Researcher: The target is a bacterial peptidoglycan binding-like domain-containing protein.

Target sequence: MSAYEHNSDKFGYLNLEDFEHVQKALSELGFDPGKIDGKDGPNTQKAVREFQASASIKIDGIVGPQTRQSLVEELDRRSQDEAAS

Starting nanobody, numbered sequentially along the chain: QVQLVESGGGSVQAGGSLRLSCAASGNTSSISSYGWFRQAPGKEREGVAALLPADGFTYYADSVKGRFTVSLDNAKNTVYLQMNSLKPEDTALYYCAADTPDYDPGSSGGSGWEYWGQGTQVTVSA

This is the structural model for those sequences.
């Protein structure tokens, strides 16, 4: 089981070891990565930095373990709004 | 070591403007990012804006987009937050923060911001 998996009714299944899924997660959280194509282009790097700033973690544009964990945590948090009803 | 000193806070009526300044001193060449944060009474501290000196990247929280502008005078090592169209909900203690490259990757996802100023109060009256 990957530590970077998320599954919910709101966002579906995402495995953030897969970079295309990282891009999908950024997009779902409101950070436009550009094309969701699994490639780390300029728009994706900008979206990563925007997310890192919003999560108060280092803003280095690098999708490492800390960024992946923070993405999963935010996806989990936002999906709980759906479950609270 | 880096020291940050905020200034420019005060009281204004809704719709007004304020400009915050954050003067950085010490080992300022090591700074990789500047950030503005705020904490309202009874709330957790939240990120407001950020700027990366290396390429001028900027970030704004959704609640302030289009109203706040972050900028850097690199020669003076001073970062500014121009706050326009202020609302009562912008009332908070505003902090300047700075961060340096992380050479110890063992950090576990807490705040990545190493240096903080003392804060400057902004109060917006209805």

The structures and binding effects here are model predictions, so experiments might show something different.

Could the binder edits Asp55→Ser in CDR2 and Asp102→Glu in CDR3 tighten the predicted hold? The starting design has no reliable placement, so neither aspartate has known partners.

Modeller: No, the predicted hold stays similar. Removing one negative charge and lengthening another acidic side chain leaves the placement uncertain. The starting design stays.

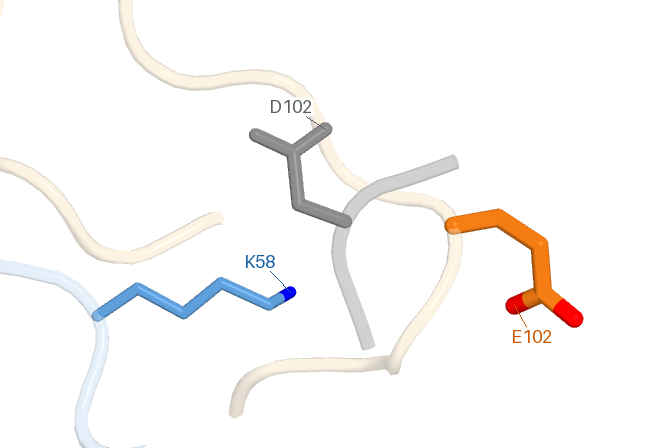
Binder Asp102→Glu near target Lys58, with the old side chain gray, the new one orange and target residues blue. The close-ups each come from a single predicted structure, whose polar contacts are dashed; the text follows the consensus of the predictions, so the two can differ.

Researcher: Is predicted complex formation favoured or disfavoured by Ser33→Ala in CDR1, with Asp102→Ser and Ser108→Asp in CDR3? None has defined contacts.

Modeller: Neither; predicted formation is about the same. Dropping a hydroxyl and moving a negative charge along CDR3 gives no dependable binding mode, so we keep the start.

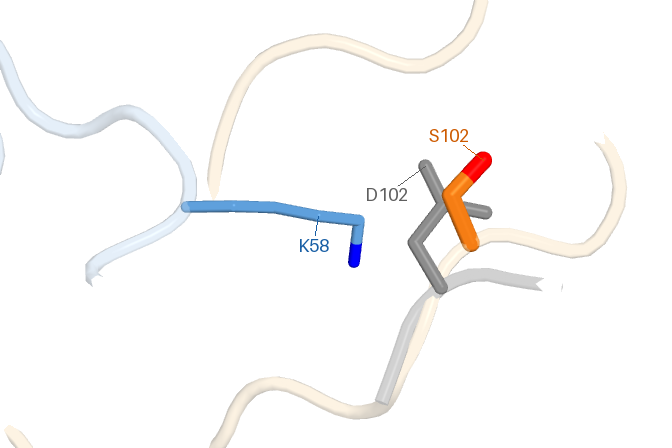
Binder Asp102→Ser near target Lys58.

Researcher: Is a variant with Phe57→Leu in CDR2 and Ser107→Asn in CDR3, both without known partners, predicted to bind more strongly?

Modeller: No, it appears to bind more weakly. It loses an aromatic ring and gains an amide, but without a trustworthy placement, contacts cannot explain the decline.

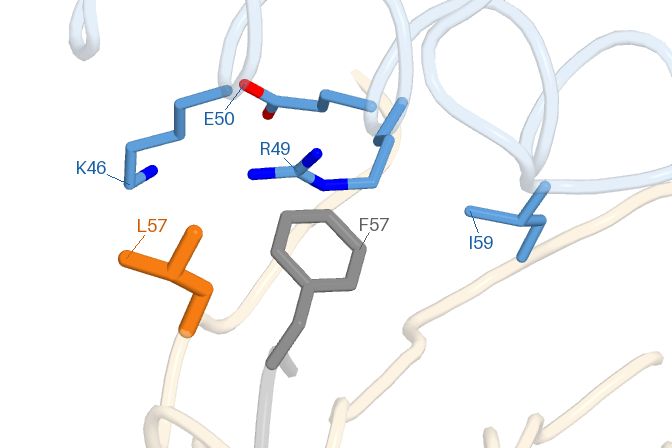
Binder Phe57→Leu with target Lys46, Arg49, Glu50 and Ile59.

Researcher: Could enlarging two of those unplaced serines, with Ser33→Tyr and Ser107→Gln, tighten the modelled hold?

Modeller: No, the modelled hold is looser. The binder still finds no clear position, so the cause is unknown. The start remains the best design so far.

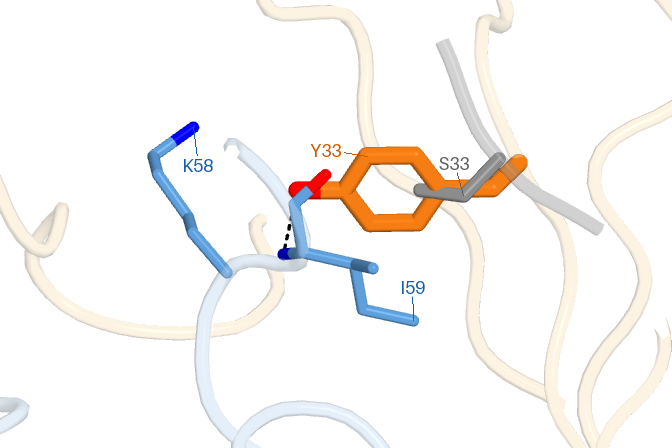
Binder Ser33→Tyr near target Lys58 and Ile59.

Researcher: Is predicted formation favoured or disfavoured by Asp102→Ser, Gly106→Arg and Ser108→Asp, all at CDR3 positions with no assigned contacts?

Modeller: Favoured in the prediction, and a credible binding mode emerges. Binder Ser102 grazes target Lys58, Asp108 brushes target Gln66, and Arg106 has no lasting partner.

The edits at 102 and 108 made no difference alongside Ser33→Ala, so Arg106 may matter, perhaps by restricting a loop that glycine left flexible. It is not tested alone, and these faint contacts explain little. All three edits carry forward into the best design so far.

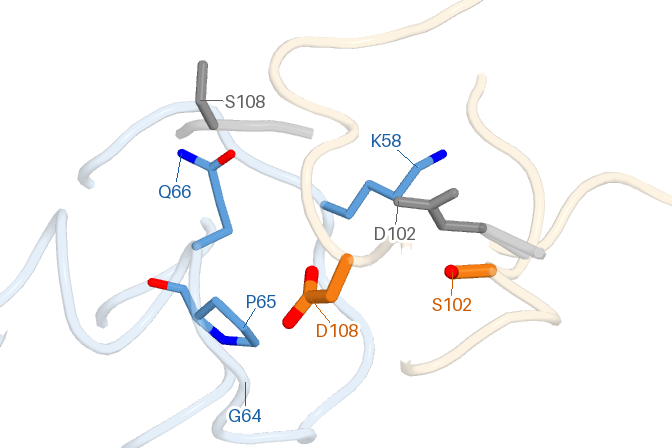
Binder Ser108→Asp and Asp102→Ser, superimposed, with target Lys58, Gly64, Pro65 and Gln66.

Researcher: Is adding Ala50→Ile in CDR2 and Asp108→Ile predicted to strengthen binding? Ala50 lightly touches target Ile59, and Asp108 brushes target Gln66.

Modeller: No, it appears to bind far more weakly, and the placement becomes uncertain. A branched side chain may not fit at 50, or a hydrophobic one may suit the polar surroundings of 108 poorly.

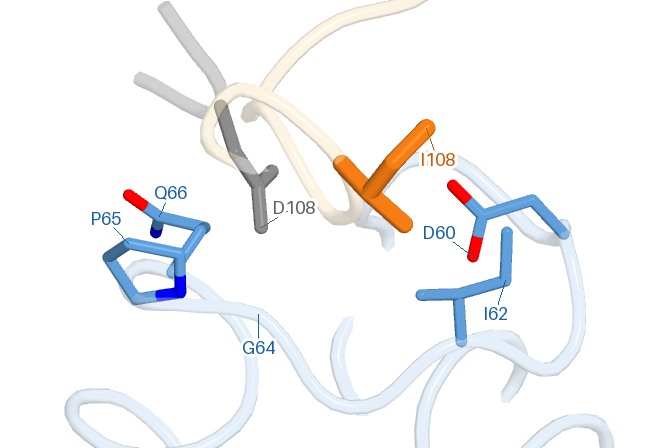
Binder Asp108→Ile with target Asp60, Ile62, Gly64, Pro65 and Gln66.

Researcher: Could Asp55→Tyr and Tyr59→Arg in CDR2 tighten the predicted hold? Asp55 forms a salt bridge with target Arg49, and Tyr59 rests against target Ala53 and Ser54.

Modeller: No, the predicted hold is much looser, with no clear binding mode. Tyrosine cannot supply the charge that pairs with Arg49, and arginine replaces a packing ring with a flexible positive side chain. Either could hurt.

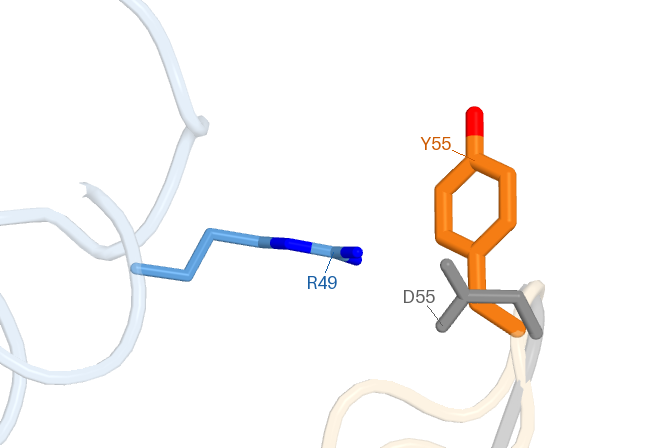
Binder Asp55→Tyr, overlaid on the earlier complex, with target Arg49.

Researcher: Is modelled formation favoured or disfavoured by Asp108→Gly, Ser111→Arg and Gly112→Ser in CDR3? Asp108 brushes target Gln66, Ser111 has no consistent partner, and Gly112 skims target Ser56, Ile57 and Lys58.

Modeller: Disfavoured in the model, and the placement is no longer reliable. Removing an acid and adding arginine makes the loop more positive near target Lys58, which may be unwelcome. Moving the glycine could also alter its shape.

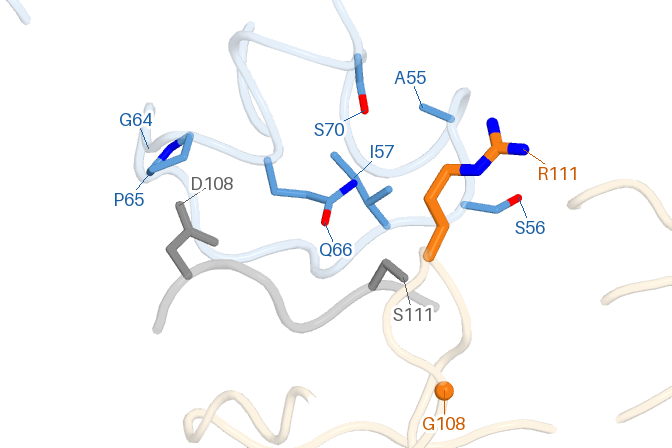
Binder Ser111→Arg and Asp108→Gly, overlaid on the earlier complex, with target Ala55, Ser56, Ile57 and Gln66.

Researcher: Is Phe57→Asp, with Thr100→Asp and Gly110→Thr in CDR3, predicted to bind more strongly? Phe57 lies against target Arg49 and Glu50, Thr100 has a backbone hydrogen bond to target Lys58, and Gly110 grazes Lys58 and Gln66.

Modeller: No, it appears to bind much more weakly, without a defined placement. Aspartate at 57 gives up the ring's packing surface and could repel Glu50, though the CDR3 edits may contribute too.

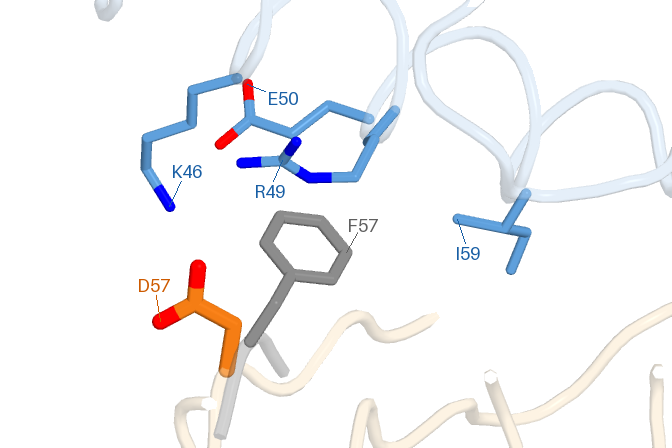
Binder Phe57→Asp with target Lys46, Arg49, Glu50 and Ile59.

Researcher: Could Gly109→Ser and Gly112→Pro in CDR3 tighten the computed hold? Gly109 just reaches target Gln66, and Gly112 skims target Ser56, Ile57 and Lys58.

Modeller: Yes, the computed hold is much tighter. Ser109 hydrogen-bonds to target Asp60 and, through backbone, to Gln66. Pro112 only brushes target Ser56, Ile57 and Gln66. Elsewhere, binder Asp108 now leans on target Lys58, and backbone-to-backbone hydrogen bonds join binder Ser111 to Lys58 and framework Gly47 to target Ser54.

Replacing two flexible glycines plausibly settles the loop into a shape that fits, while serine adds a hydroxyl suited to Asp60. The credit cannot be divided between the edits. Both carry forward into the best design so far.

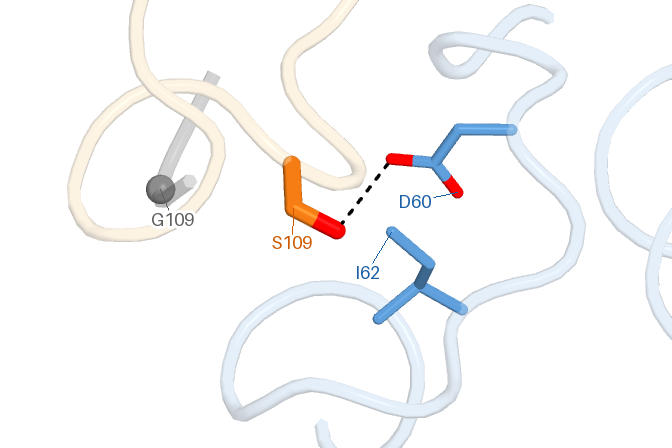
Binder Gly109→Ser, superimposed, with target Asp60 and Ile62.

Researcher: Is predicted formation favoured or disfavoured by Ala50→Leu and Ser111→Val? Ala50 grazes target Ala53 and Ile59. Ser111 hydrogen-bonds to target Gln66 and to the backbone of target Lys58.

Modeller: Strongly disfavoured in the prediction, with no dependable placement. Valine lacks serine's hydroxyl, and leucine may crowd position 50, as suspected for isoleucine.

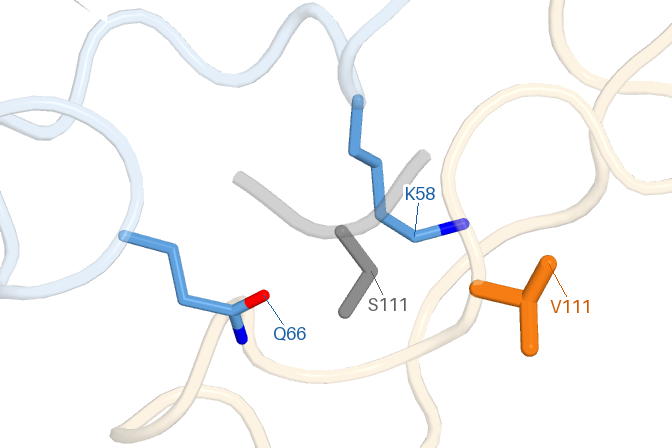
Binder Ser111→Val, overlaid on the earlier complex, with target Lys58 and Gln66.

Researcher: Is the Ser107→Met, Asp108→Asn and Ser111→Ile variant predicted to bind more strongly? Ser107 has a backbone hydrogen bond to target Gln66, Asp108 leans on target Lys58, and Ser111 bonds to both.

Modeller: No, it appears to bind far more weakly. Met107 has no stable contact, and Asn108 only grazes Lys58. Ile111 keeps the backbone bond to Lys58 and presses against Lys58 and Gln66, but no longer hydrogen-bonds to Gln66. Binder Ser109 also loses its bond to Gln66, while Ser102 gains packing against Lys58. The added packing apparently cannot replace the polar network.

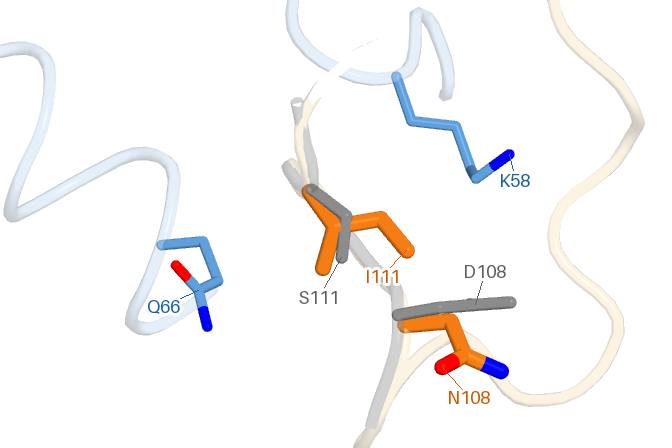
Binder Ser111→Ile and Asp108→Asn with target Lys58 and Gln66.

Researcher: Could Tyr59→Asp and Ser111→Pro tighten the predicted hold? Tyr59 covers target Glu50, Ala53 and Ser54, and Ser111 bonds to target Lys58 and Gln66.

Modeller: No, the predicted hold is far looser and the placement uncertain. Aspartate removes the ring and brings negative charge near Glu50. Proline has neither a hydroxyl nor a backbone NH to donate hydrogen bonds. Either could be responsible.

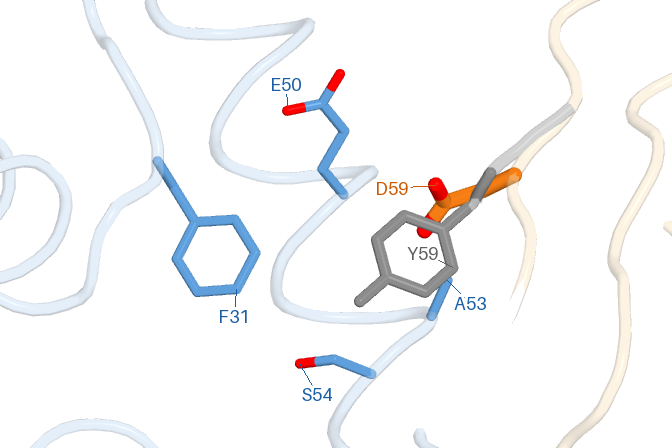
Binder Tyr59→Asp with target Phe31, Glu50, Ala53 and Ser54.

Researcher: Is modelled formation favoured or disfavoured by Asp99→Glu, Ser107→Gln and Trp113→Phe in CDR3? Asp99 forms a salt bridge with target Lys58, and Ser107 bonds to target Gln66. Trp113 lies across target Ser56, Ile57 and Ile59, hydrogen-bonding to the backbones of Ser56 and Ile57.

Modeller: Strongly disfavoured in the model, although much survives. Glu99 keeps the salt bridge and adds packing against Lys58, and Gln107 keeps the backbone bond to Gln66. Phe113 retains the packing and the Ser56 bond but, lacking tryptophan's ring NH, loses the Ile57 bond. Binder Asp108 also stops packing against Lys58, and Ser111 loses its bond to Gln66. The loop seems sensitive even to conservative edits, though none can be singled out.

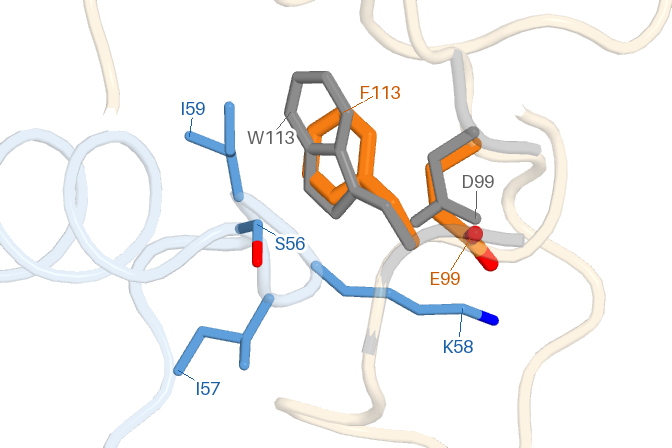
Binder Trp113→Phe and Asp99→Glu with target Ser56, Ile57, Lys58 and Ile59.

Researcher: Is the Ser102→Thr and Ser111→Asp variant predicted to bind more strongly? Ser102 grazes target Lys58, while Ser111 bonds to it and to target Gln66.

Modeller: No, it appears to bind much more weakly, with no reliable placement. An acid near lysine sounds attractive, but this site may need a small, neutral hydrogen-bonding group. Thr102 could also be responsible.

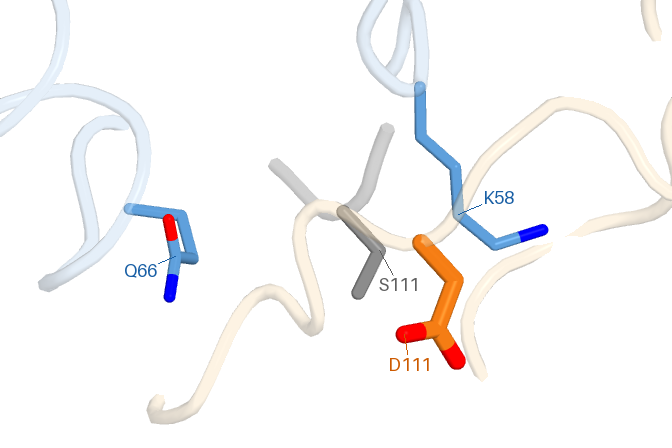
Binder Ser111→Asp with target Lys58 and Gln66.

Researcher: Could Ala50→Trp and Phe57→Asp tighten the computed hold? Ala50 grazes target Ala53 and Ile59, and Phe57 rests on target Arg49, Glu50 and Ile59.

Modeller: No, the computed hold is far looser, and the binding mode is unresolved. Tryptophan probably needs more room than position 50 offers, and aspartate is a poor partner for hydrophobic Ile59.

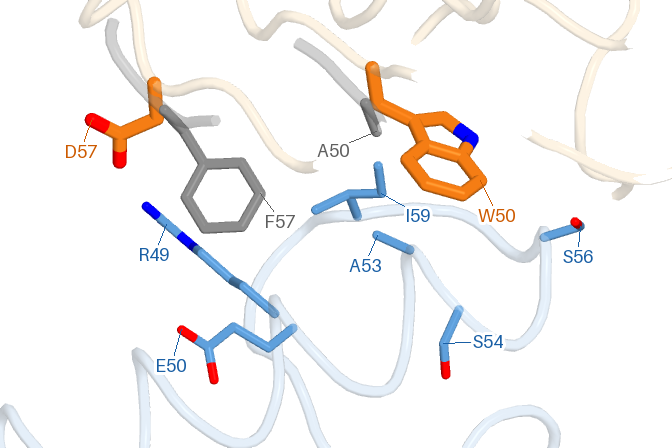
Binder Phe57→Asp and Ala50→Trp with target Arg49, Glu50, Ala53 and Ile59.

Researcher: Is predicted formation favoured or disfavoured by Asp55→Ser, with Pro101→Asp and Gly110→Glu in CDR3? Asp55 pairs with target Arg49, Pro101 brushes target Lys58, and Gly110 skims target Ile57, Lys58, Asp60, Gln66 and Thr67.

Modeller: Strongly disfavoured in the prediction, with no clear placement. Serine cannot keep the salt bridge, losing proline may loosen the loop, and glutamate may crowd 110 or repel Asp60. Asp55→Ser was part of a neutral first step, but that design had no established interface to lose.

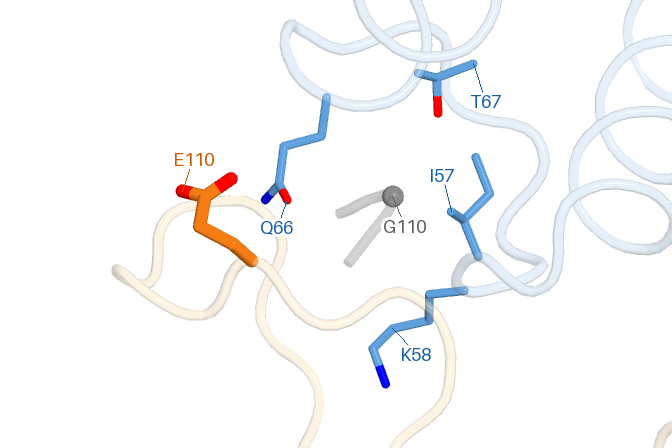
Binder Gly110→Glu, overlaid on the earlier complex, with target Ile57, Lys58, Gln66 and Thr67.

Researcher: Is the CDR2 variant with Leu52→Asp and Phe57→Ile predicted to bind more strongly? Both original residues sit against target Ile59, and Phe57 also against target Arg49 and Glu50.

Modeller: No, it appears to bind far more weakly, and its position is uncertain. A charge beside Ile59 is probably costly, and isoleucine may not cover the surface that a flat ring does.

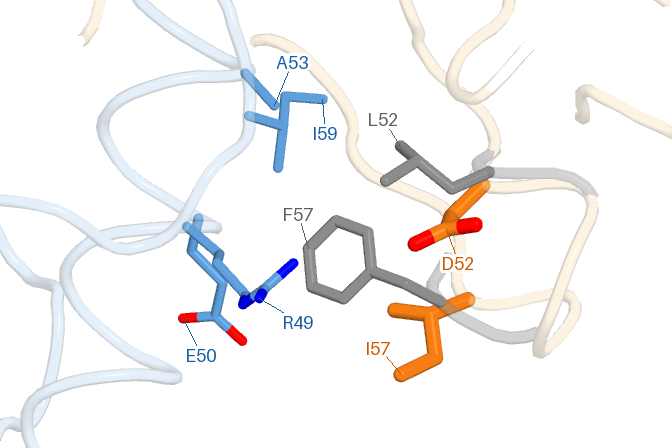
Binder Phe57→Ile and Leu52→Asp with target Arg49, Glu50, Ala53 and Ile59.

Researcher: Which design comes out best overall?

Modeller: The one from step ten, carrying Asp102→Ser, Gly106→Arg, Ser108→Asp, Gly109→Ser and Gly112→Pro. It is predicted to bind far better than the start, with moderate confidence in its interface.

Final sequence: QVQLVESGGGSVQAGGSLRLSCAASGNTSSISSYGWFRQAPGKEREGVAALLPADGFTYYADSVKGRFTVSLDNAKNTVYLQMNSLKPEDTALYYCAADTPSYDPRSDSGSPWEYWGQGTQVTVSA

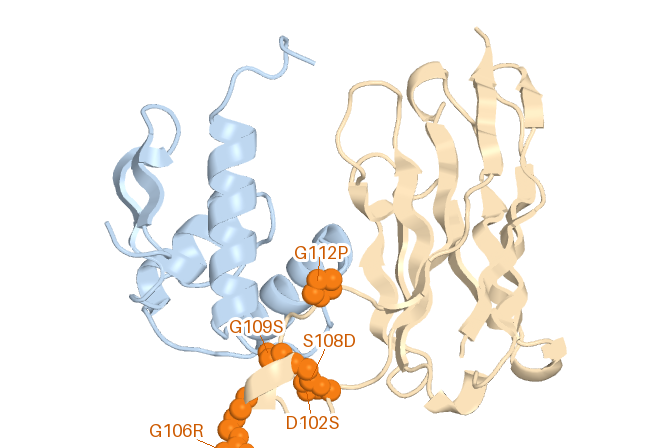
The whole final complex, with the target pale blue, the binder pale orange and side chains that differ from the start as orange spheres.

Researcher: What does this target want from a binder?

Modeller: The predictions favour a CDR3 that hydrogen-bonds along the target loop from Ser56 to Asp60 and reaches helical Gln66. That means binder Trp113 for packing and a ring NH, small polar serines at 107, 109 and 111, and Asp99, Thr100 and Asp108 around target Lys58. Pro112 may help hold this shape.

In CDR2, they favour an acid at 55 opposite target Arg49, hydrophobic Leu52 against target Ile59, and aromatic rings at 57 and 59 on the helix bearing target Glu50. The binder's framework contributes too: Phe37 and Trp116 meet target Ser56, Gly47 bonds to target Ser54, and Glu44 rests against target Arg77.

The predictions argue against bulk at binder positions 50 and 110, charges in place of the CDR2 packing residues, and replacing Ser111. Since every step combines edits, these preferences for individual positions remain inferences.